# Strand, Helix and a Protein Barrel Wall: Designing a Binder for THAP4

## The starting design and how it sits

The target was peroxynitrite isomerase THAP4, isoform X1, from the frog *Hyperolius riggenbachi*; the sequence shown may be one domain of it. Structures and outcomes alike are computed predictions, not laboratory measurements.

Target sequence: MACEGCKGVPPLNPAVASLAWMLGTWVSDPPGEGEFPSIPSFRYNEEVVISHVGQPMLNFMACSSNAESGKPMHRECGFIRVKPGTNQVAFICAQNIGIVEVEEGVVEGEQLTLTSHSVGRMSFAKDPHVQQVSRIFRLTPEGKLEQIVSMATSCNSAFVLLWISHGHTGFS

Starting design, a 72-residue minibinder: MPTGEIIVERDPEKGTTRITVIVRDGDDEPVYSFSFNMQLTDEDIAFARRFLRKHLARRFGIDPEDIEDRDN

Predicted structure:
């Protein structure tokens, strides 16, 4: 147990100070929208938890569900790291669809832009296979965490775009 | 009133496409911008323009017809 002062929350590691704006529990508001070229758009809800324990990284977890049916959808977990002394960021993520991926990019102000560096996939993953991922995280002037995700797959015309904003609901 | 643009830049040597979104309020610096760079087909690019136009229009209250498509 780490007790720093009266609550035991460690101070944020200086190595990830440039990402401090991402910390918190974030819940979609309004629901996000996703779209494939060949399928009607869908609305989804998401909770994102970004936290730390004082190590030189952030913890990332995301859970989403279909906004109309409530059916569970995507699950992600991983870590966000910064190359010391730079604005270079790496996001290391496992997704419930059976992939692991490393994205790299830069943080500038309160915007993080990431593009896949490598994608690993379980041998029995179903089509279409994700081949490229890009993400933008941004803190909006309204204090929301906005995420835009682009995924290119092995199936022609299966490019996916997701756009969602989250309200801050607290720290965990 | 805010204006928007969606800019597509192809890099034939790398086989990649950069798509950039910009929103401006007057002639000042952009109030909102981002870009991403991926290997995209022409069909993917057309789809991305439609999706981004819809979301920029909603997000910023811009008439979709006033969001400019550009190629660089």
């Amino acid at each position: 147990m780490a007790c720093e002062g009266c609550k035991g929350v460690p101070p944020l590691n200086p190595a990830v100070a440039s990402l401090a704006w991402m910390l918190g529990t974030w819940v979609s508001d309004p629901p996000g929208e996703g779209e494939f070229p060949s399928i009607p758009s869908f609305r989804y809800n998401e909770e994102v938890v970004i936290s730390h324990v004082g190590q030189p990284m952030l913890n990332f977890m995301a859970c989403s569900s279909n906004a109309e049916s409530g059916k569970p959808m995507h699950r992600e977990c991983g870590f966000i790291r910064v190359k010391p002394g730079t604005n270079q960021v790496a996001f290391i993520c496992a997704q419930n669809i059976g992939i692991v991926e490393v994205e790299e990019g830069v943080v500038e102000g309160e915007q993080l832009t990431l593009t896949s560096h490598s994608v690993g996939r379980m041998s029995f993953a179903k089509d279409p296979h994700v081949q490229q991922v890009s993400r933008i995280f941004r803190l909006t002037p309204e204090g929301k965490l906005e995420q835009i995700v682009s995924m290119a797959t092995s199936c022609n015309s299966a490019f996916v775009l997701l756009w969602i904003s989250h309200g801050h609901t607290g720290f965990s | 009133m805010p204006t928007g643009e969606i800019i597509v830049e192809r890099d034939p040597e790398k086989g990649t496409t950069r798509i950039t979104v910009i929103v401006r309020d007057g002639d000042d610096e952009p109030v909102y911008s981002f870009s991403f760079n991926m290997q995209l087909t022409d069909e993917d690019i057309a789809f991305a323009r439609r999706f981004l136009r819809k979301h920029l229009a909603r997000r910023f209250g811009i008439d979709p017809e006033d969001i400019e498509d550009r190629d660089n």

The binder met the target with a strand and a helix. On the strand, Tyr32, Phe34, Phe36 and Met38 lay against target residues including Arg138, Ile148, Trp163 and Phe159. On the helix, Phe47, Phe51, Leu52 and Leu56 covered a nonpolar patch around Phe159, Leu161 and Trp163, while Lys54, His55 and Arg58 faced the acidic target residues Glu33 and Glu35. Each candidate below was compared with the reference, meaning the best design so far.

## The helix beside Glu33 and Trp163

The first candidate carried H55Q. On the binder's helix, His55 hydrogen-bonded to target Glu33 and packed against Glu33 and Trp163. Scoring H55Q suggested essentially unchanged predicted binding, and the reference stayed as it was. Gln55 kept every one of those contacts, probably because glutamine is also polar and able to hydrogen-bond.

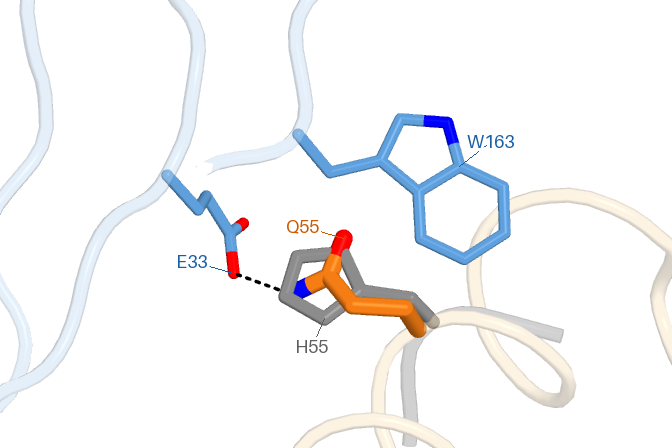
Close-up of H55Q beside target Glu33 and Trp163, with the old side chain gray, the new one orange and the target's residues blue. These views use one predicted model apiece and draw its polar contacts as dashes; the text follows the consensus of the predictions, so the two can differ.

The next candidate paired F34N with F51Y. Phe34, on the strand, packed on target Ile136, Ile148 and Trp163; Phe51, on the helix, packed on Glu35, Leu161, Leu162 and Trp163. The flag on this pair was a possible loss of predicted affinity, so the reference was kept. Asn34 touched only Ile136, whereas Tyr51 held its packing and added side-chain hydrogen bonds to the backbone of Glu33, Leu161 and Trp163. A small polar residue in a nonpolar spot may explain the loss, though the pair was not separated.

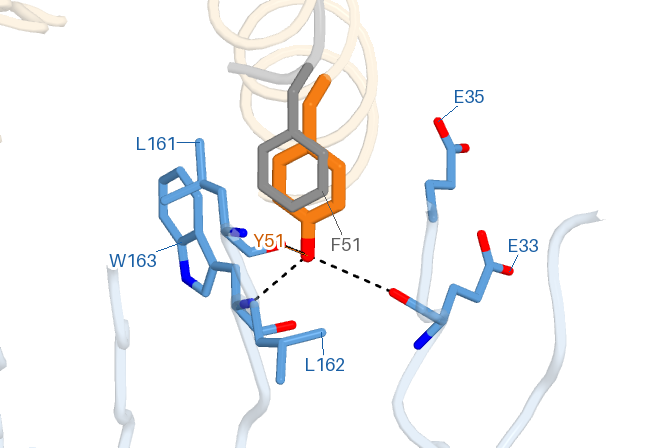
Close-up of F51Y, with target Glu33, Glu35, Leu161, Leu162 and Trp163.

L52Q and R58A came together in the following candidate. Leu52 packed on target Trp163, and Arg58 formed a salt bridge with Glu33 while sitting close to the target's like-charged Arg43. The takeaway was that predicted binding deteriorated, and the reference stood. Gln52 did no more than graze Val160, and Ala58 had no lasting contact with the target. Lost nonpolar packing and a lost charge pair could each have contributed; the pair cannot say which mattered more.

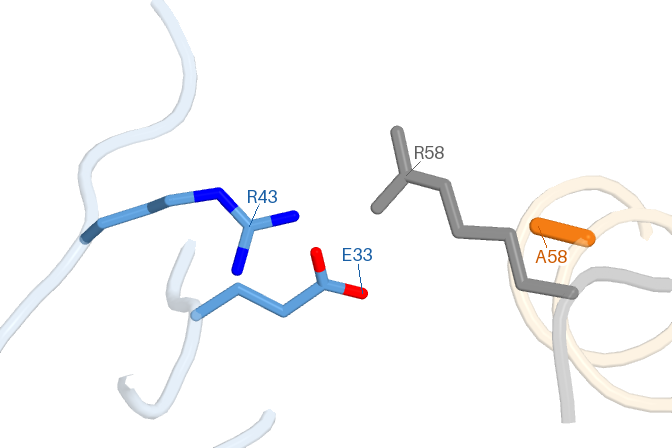
Close-up of R58A, with target Glu33 and Arg43.

## The middle of the helix

Another candidate combined F47W with K54F. Phe47 packed on target Glu35, Phe36, Pro37, Phe159 and Leu161, and Lys54 made salt bridges with Glu33 and Glu35. Carrying both edits, the binder was predicted to be greatly impaired in binding relative to the reference, which was retained. The model could not place this binder reliably, so there were no new contacts to read. Tryptophan's extra bulk and the loss of lysine's positive charge are both plausible causes, not distinguished here.

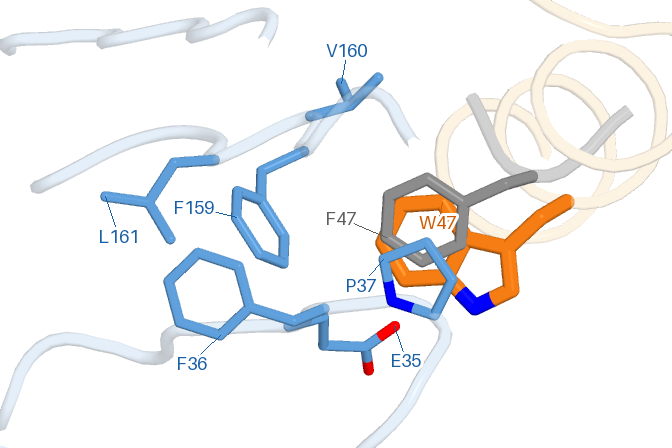
Close-up of F47W, with target Glu35, Phe36, Pro37, Phe159, Val160 and Leu161.

A48S was then tried alongside H55Q. Ala48 only brushed target Phe159 and Leu161; His55 had the Glu33 and Trp163 contacts already described. Scoring the pair suggested about the same predicted binding, and the reference did not change. Ser48 brushed the same two residues, and Gln55 again kept the histidine's contacts. Serine is nearly as small as alanine, which probably explains why so little shifted there.

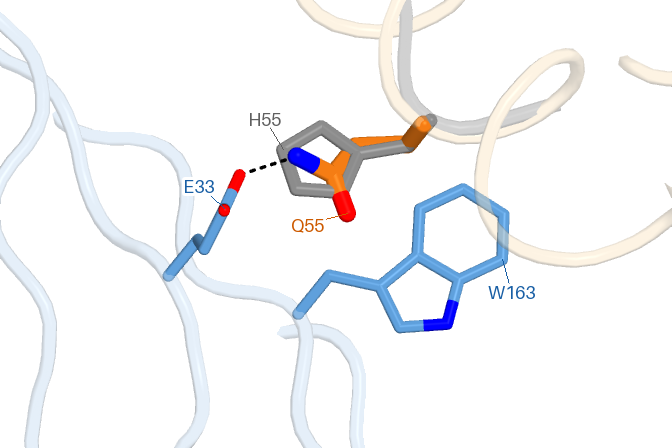
Close-up of H55Q, here combined with A48S, beside target Glu33 and Trp163.

## The strand's edge and the helix's nonpolar face

The next candidate joined Y32H to F51Y. Tyr32, on the strand, packed on target Arg138, Glu146 and Trp163 and hydrogen-bonded to Glu146; Phe51 packed on Glu35, Leu161, Leu162 and Trp163. The flag was a possible gain in predicted affinity, and this candidate became the new reference. His32 gave up Trp163 but hydrogen-bonded to both Arg138 and Glu146. Tyr51 kept its packing and gained side-chain hydrogen bonds to the backbone of Glu33, Leu161 and Trp163. The added polar contacts may have helped, but neither edit could be credited alone.

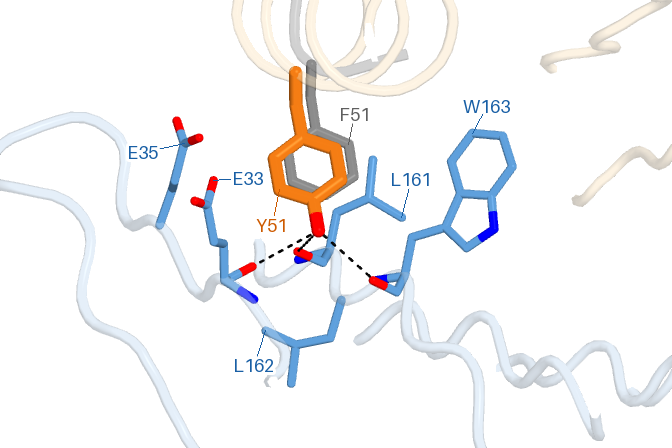
Close-up of F51Y, here combined with Y32H, with target Glu33, Glu35, Leu161, Leu162 and Trp163.

F47S was made on that reference, where Phe47 packed on target Glu35 and Phe159. The takeaway was that predicted binding improved, and the candidate became the reference in its turn. Ser47 merely grazed Phe159, while the binder's Ala48 and Tyr51 now packed on it and Glu43 packed on Ser157. Tyr51 lost its hydrogen bond to the backbone of Leu161. A smaller side chain at 47 may have left room for its neighbors to reach Phe159.

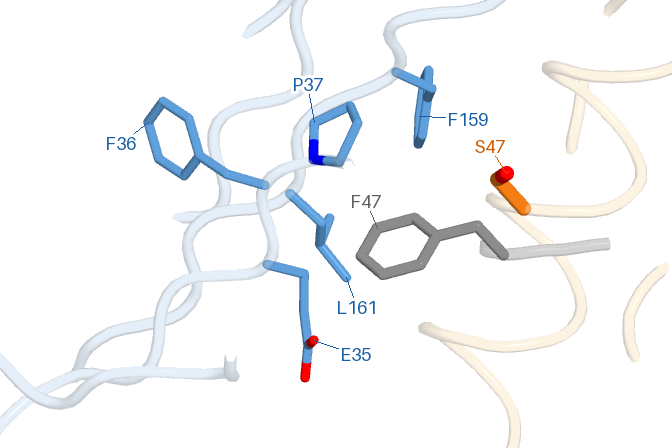
Close-up of F47S, with target Glu35, Phe36, Pro37, Phe159 and Leu161.

Next came L52F. In the reference, Leu52 packed on target Leu161. Carrying L52F, the binder was predicted to be impaired in binding relative to the reference, which was kept. Phe52 itself touched more, packing on Ile148, Leu161 and Trp163, but the binder's Phe36, Ala48 and Tyr51 all lost their packing on Phe159. The larger side chain may have disturbed its neighbors.

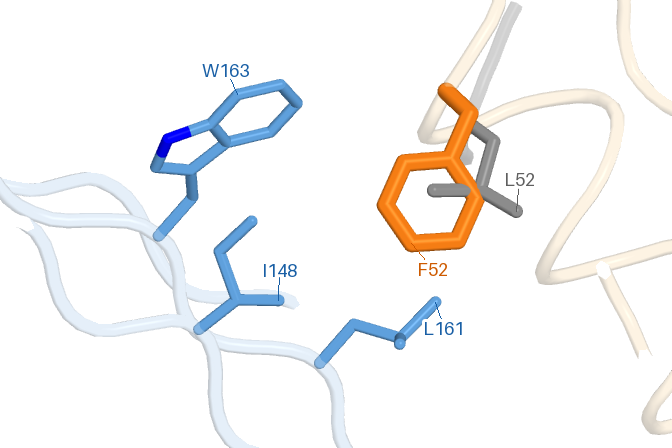
Close-up of L52F, with target Ile148, Leu161 and Trp163.

## The Arg138 and Glu146 edge, and helix position 51

H32Y restored the starting residue at position 32, this time alone. His32 hydrogen-bonded to target Arg138 and Glu146 and packed on both. Scoring H32Y suggested poorer predicted binding, and the reference remained. Tyr32 regained packing on Trp163 and kept the hydrogen bond to Glu146, but lost the one to Arg138. That missing polar contact is a likely part of the reason.

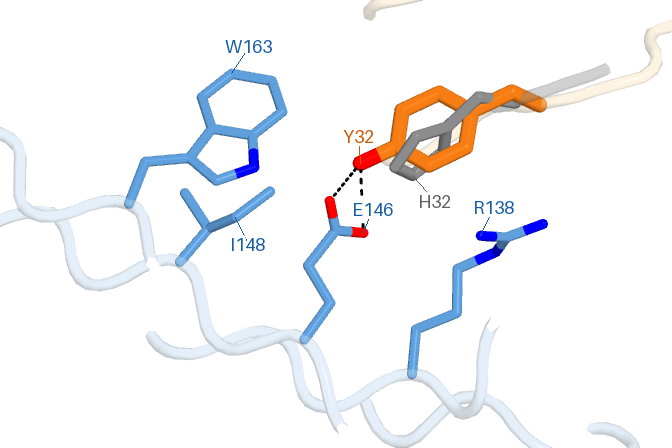
Close-up of H32Y, with target Arg138, Glu146, Ile148 and Trp163.

Q39R and Y51F were made together in the next candidate. Gln39, in the loop after the strand, hydrogen-bonded through its backbone to target Gln132 and packed on it; Tyr51 packed on Glu35, Phe159 and Leu161. The flag was a possible large loss of predicted affinity, so the reference held. Arg39 kept both Gln132 contacts. Phe51 swapped Phe159 for Trp163, and His55 lost its contacts with Glu35. The visible changes lay near position 51, but the pair alone did not settle which edit was responsible.

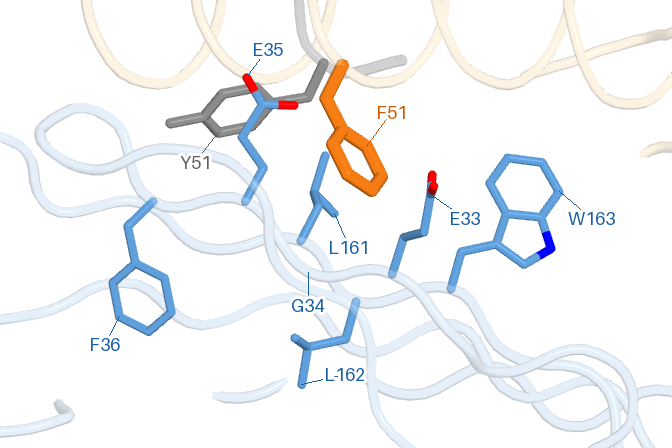
Close-up of Y51F, here combined with Q39R, with target residues including Glu35, Leu161 and Trp163.

Y51H tested the same helix position on its own, again replacing a tyrosine that packed on target Glu35, Phe159 and Leu161. The takeaway was that predicted binding deteriorated, and the reference was unchanged. His51 still packed on Glu35 and Leu161 but no longer on Phe159, and His55 lost its hydrogen bond to Glu35. Histidine's smaller ring may simply have covered less of the surface.

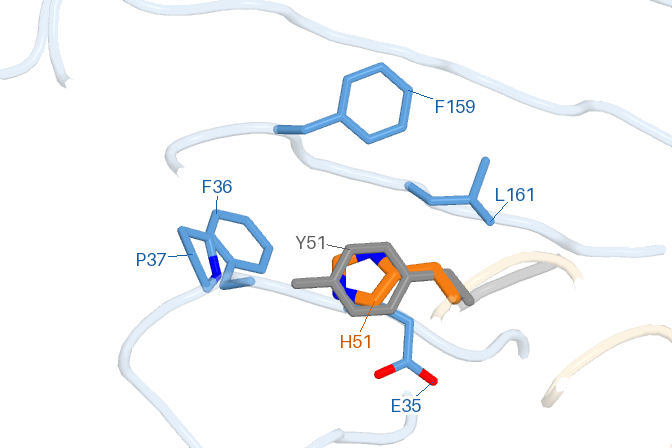
Close-up of Y51H, with target Glu35, Phe36, Pro37, Phe159 and Leu161.

## The far loop and the helix center

E65S lay in a loop beyond the helix, where Glu65 had no lasting contact with the target. Carrying E65S, the binder was predicted to be about unchanged in binding relative to the reference, which stayed in place. Ser65 made no lasting contact either, so there was probably little at this position to gain or lose.

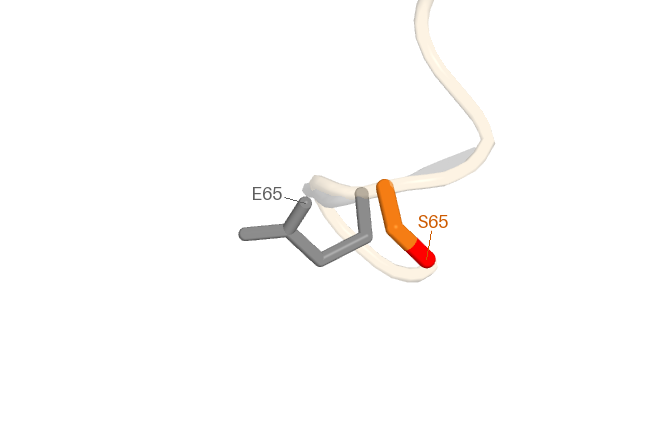
Close-up of E65S, where no target residue lies close enough to be drawn.

The next candidate carried H32Y and Y51F together. His32 held target Arg138 and Glu146 by hydrogen bonds and packing; Tyr51 packed on Glu35, Phe159 and Leu161. Scoring the pair suggested much poorer predicted binding, and the reference was kept. Tyr32 again lacked the hydrogen bond to Arg138, a plausible contributor. Phe51 packed on more residues than before, from Glu33 to Glu35 and from Leu161 to Trp163, so packing alone did not account for the result.

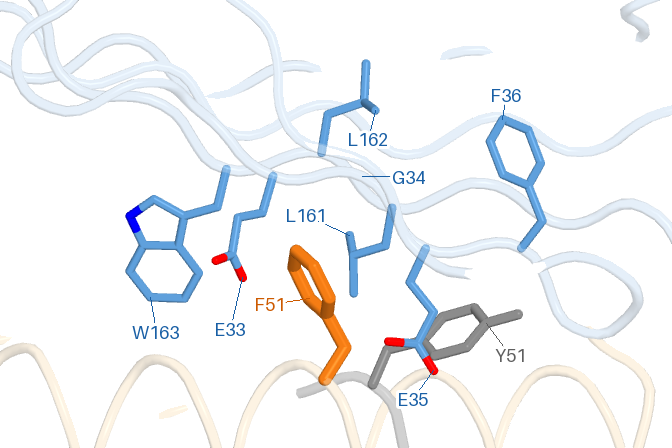
Close-up of Y51F, here combined with H32Y, with target residues including Glu33, Glu35, Leu161 and Trp163.

Y51F was then made alone, again replacing the tyrosine that packed on target Glu35, Phe159 and Leu161. The flag was a possible large loss of predicted affinity, and the reference stood. Phe51 lost Phe159 but packed on Glu33, Gly34, Glu35, Leu161 and Trp163, while the binder's Glu43 lost its contacts with Ser157. The edit removed only a hydroxyl group, and the contacts do not explain so large a drop.

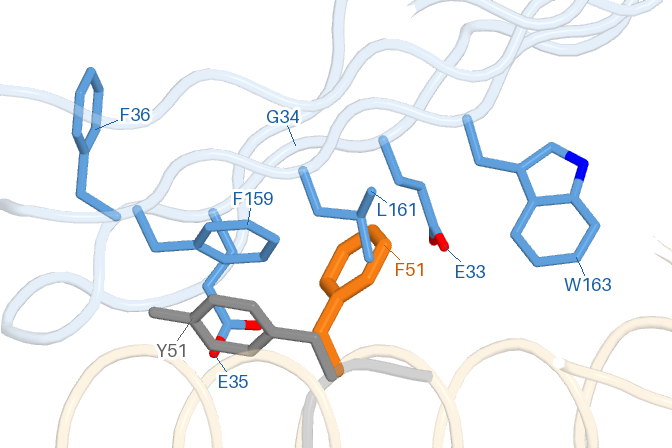
Close-up of Y51F, with target residues including Glu33, Glu35, Phe159, Leu161 and Trp163.

## The helix start and the Glu33 side

D44R changed a residue near the start of the helix, where Asp44 packed on target Phe159. The takeaway was that predicted binding deteriorated sharply, and the reference was retained. No reliable placement of the binder emerged, so the contacts offer no explanation. Reversing the charge with a much longer side chain is a plausible cause.

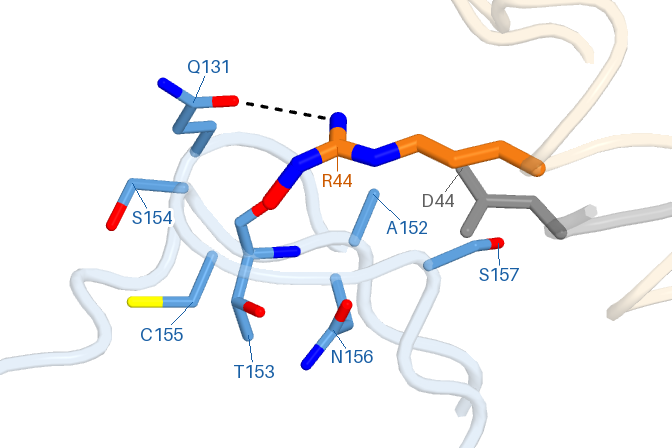
Close-up of D44R, with target residues including Ala152, Thr153, Asn156 and Ser157.

H55Y returned to the helix position facing the acidic residues. In the reference, His55 hydrogen-bonded to target Glu33 and Glu35 and packed on both and on Trp163. Carrying H55Y, the binder was predicted to be greatly impaired in binding relative to the reference, which did not change. Again the model found no dependable placement. Tyrosine is larger than either histidine or glutamine, and may have been too big for this site.

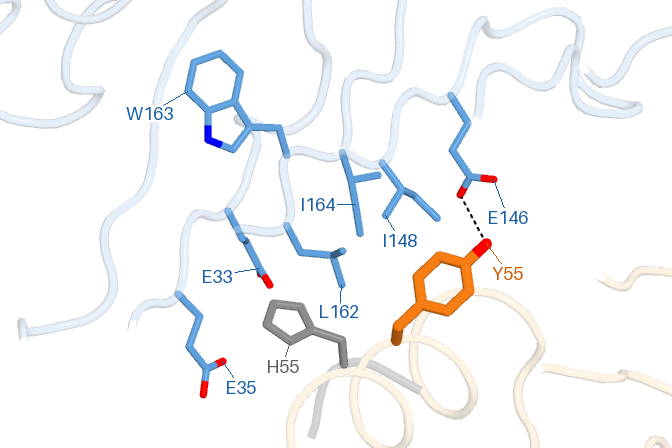
Close-up of H55Y, with target residues including Glu33, Glu35, Ile148 and Trp163.

D44E and R59K were made together. Asp44 packed on target Phe159; Arg59, further along the helix, formed a salt bridge with Glu33, hydrogen-bonded to the backbone of Trp163 and packed on Trp163. Scoring the pair suggested poorer predicted binding, and the reference was kept. Glu44 gained hydrogen bonds to the backbone of Thr153 and Ala158, but Lys59 kept only the packing on Trp163. The lost charge pair with Glu33 may have outweighed the gains, though the edits were not separated.

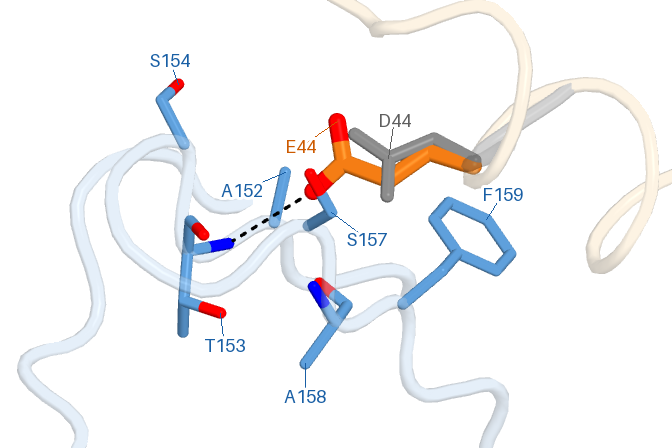
Close-up of D44E, with target residues including Thr153, Ser157, Ala158 and Phe159.

## The final design

The overall best was the candidate that added F47S to Y32H and F51Y. It was predicted to bind better than the starting design.

Final design: MPTGEIIVERDPEKGTTRITVIVRDGDDEPVHSFSFNMQLTDEDIASARRYLRKHLARRFGIDPEDIEDRDN

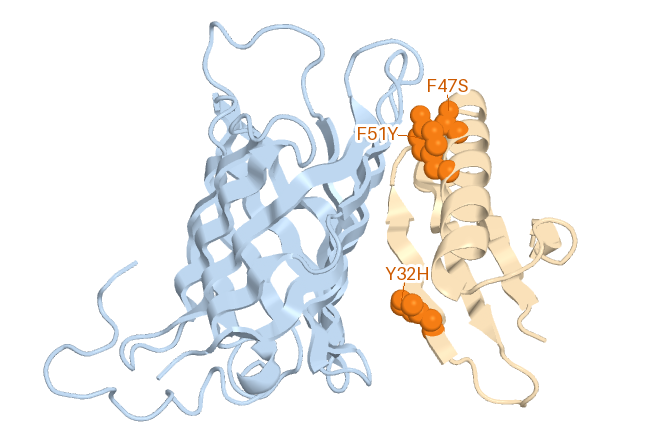
The whole final complex, with the target pale blue, the binder pale orange and the side chains that differ from the start shown as orange spheres.

## What this target wants from a binder

The predictions favor a strand and a helix that share the work. At strand position 32, they favor histidine, which reaches both Arg138 and Glu146, over tyrosine. At 34, an aromatic residue suits the nonpolar surface of Ile136, Ile148 and Trp163; asparagine fared worse, though only in a pair.

On the helix, position 51 favors tyrosine: both histidine and phenylalanine fared worse alone, the latter by a wide margin that the contacts do not explain. Position 47 favors a small residue such as serine, and 52 favors leucine over phenylalanine. Position 55 favors a polar side chain of modest size: glutamine matched histidine in the original setting, while tyrosine was much worse.

Near Glu33 and Glu35, positive charge at 54, 58 and 59 looks useful, with arginine perhaps better than lysine at 59, but those positions were edited only in pairs. Position 44 should not become arginine; whether glutamate would be acceptable there remains open. Position 65 appears free to vary. Above all, the predictions warn against adding bulk along the helix simply to touch more of the target.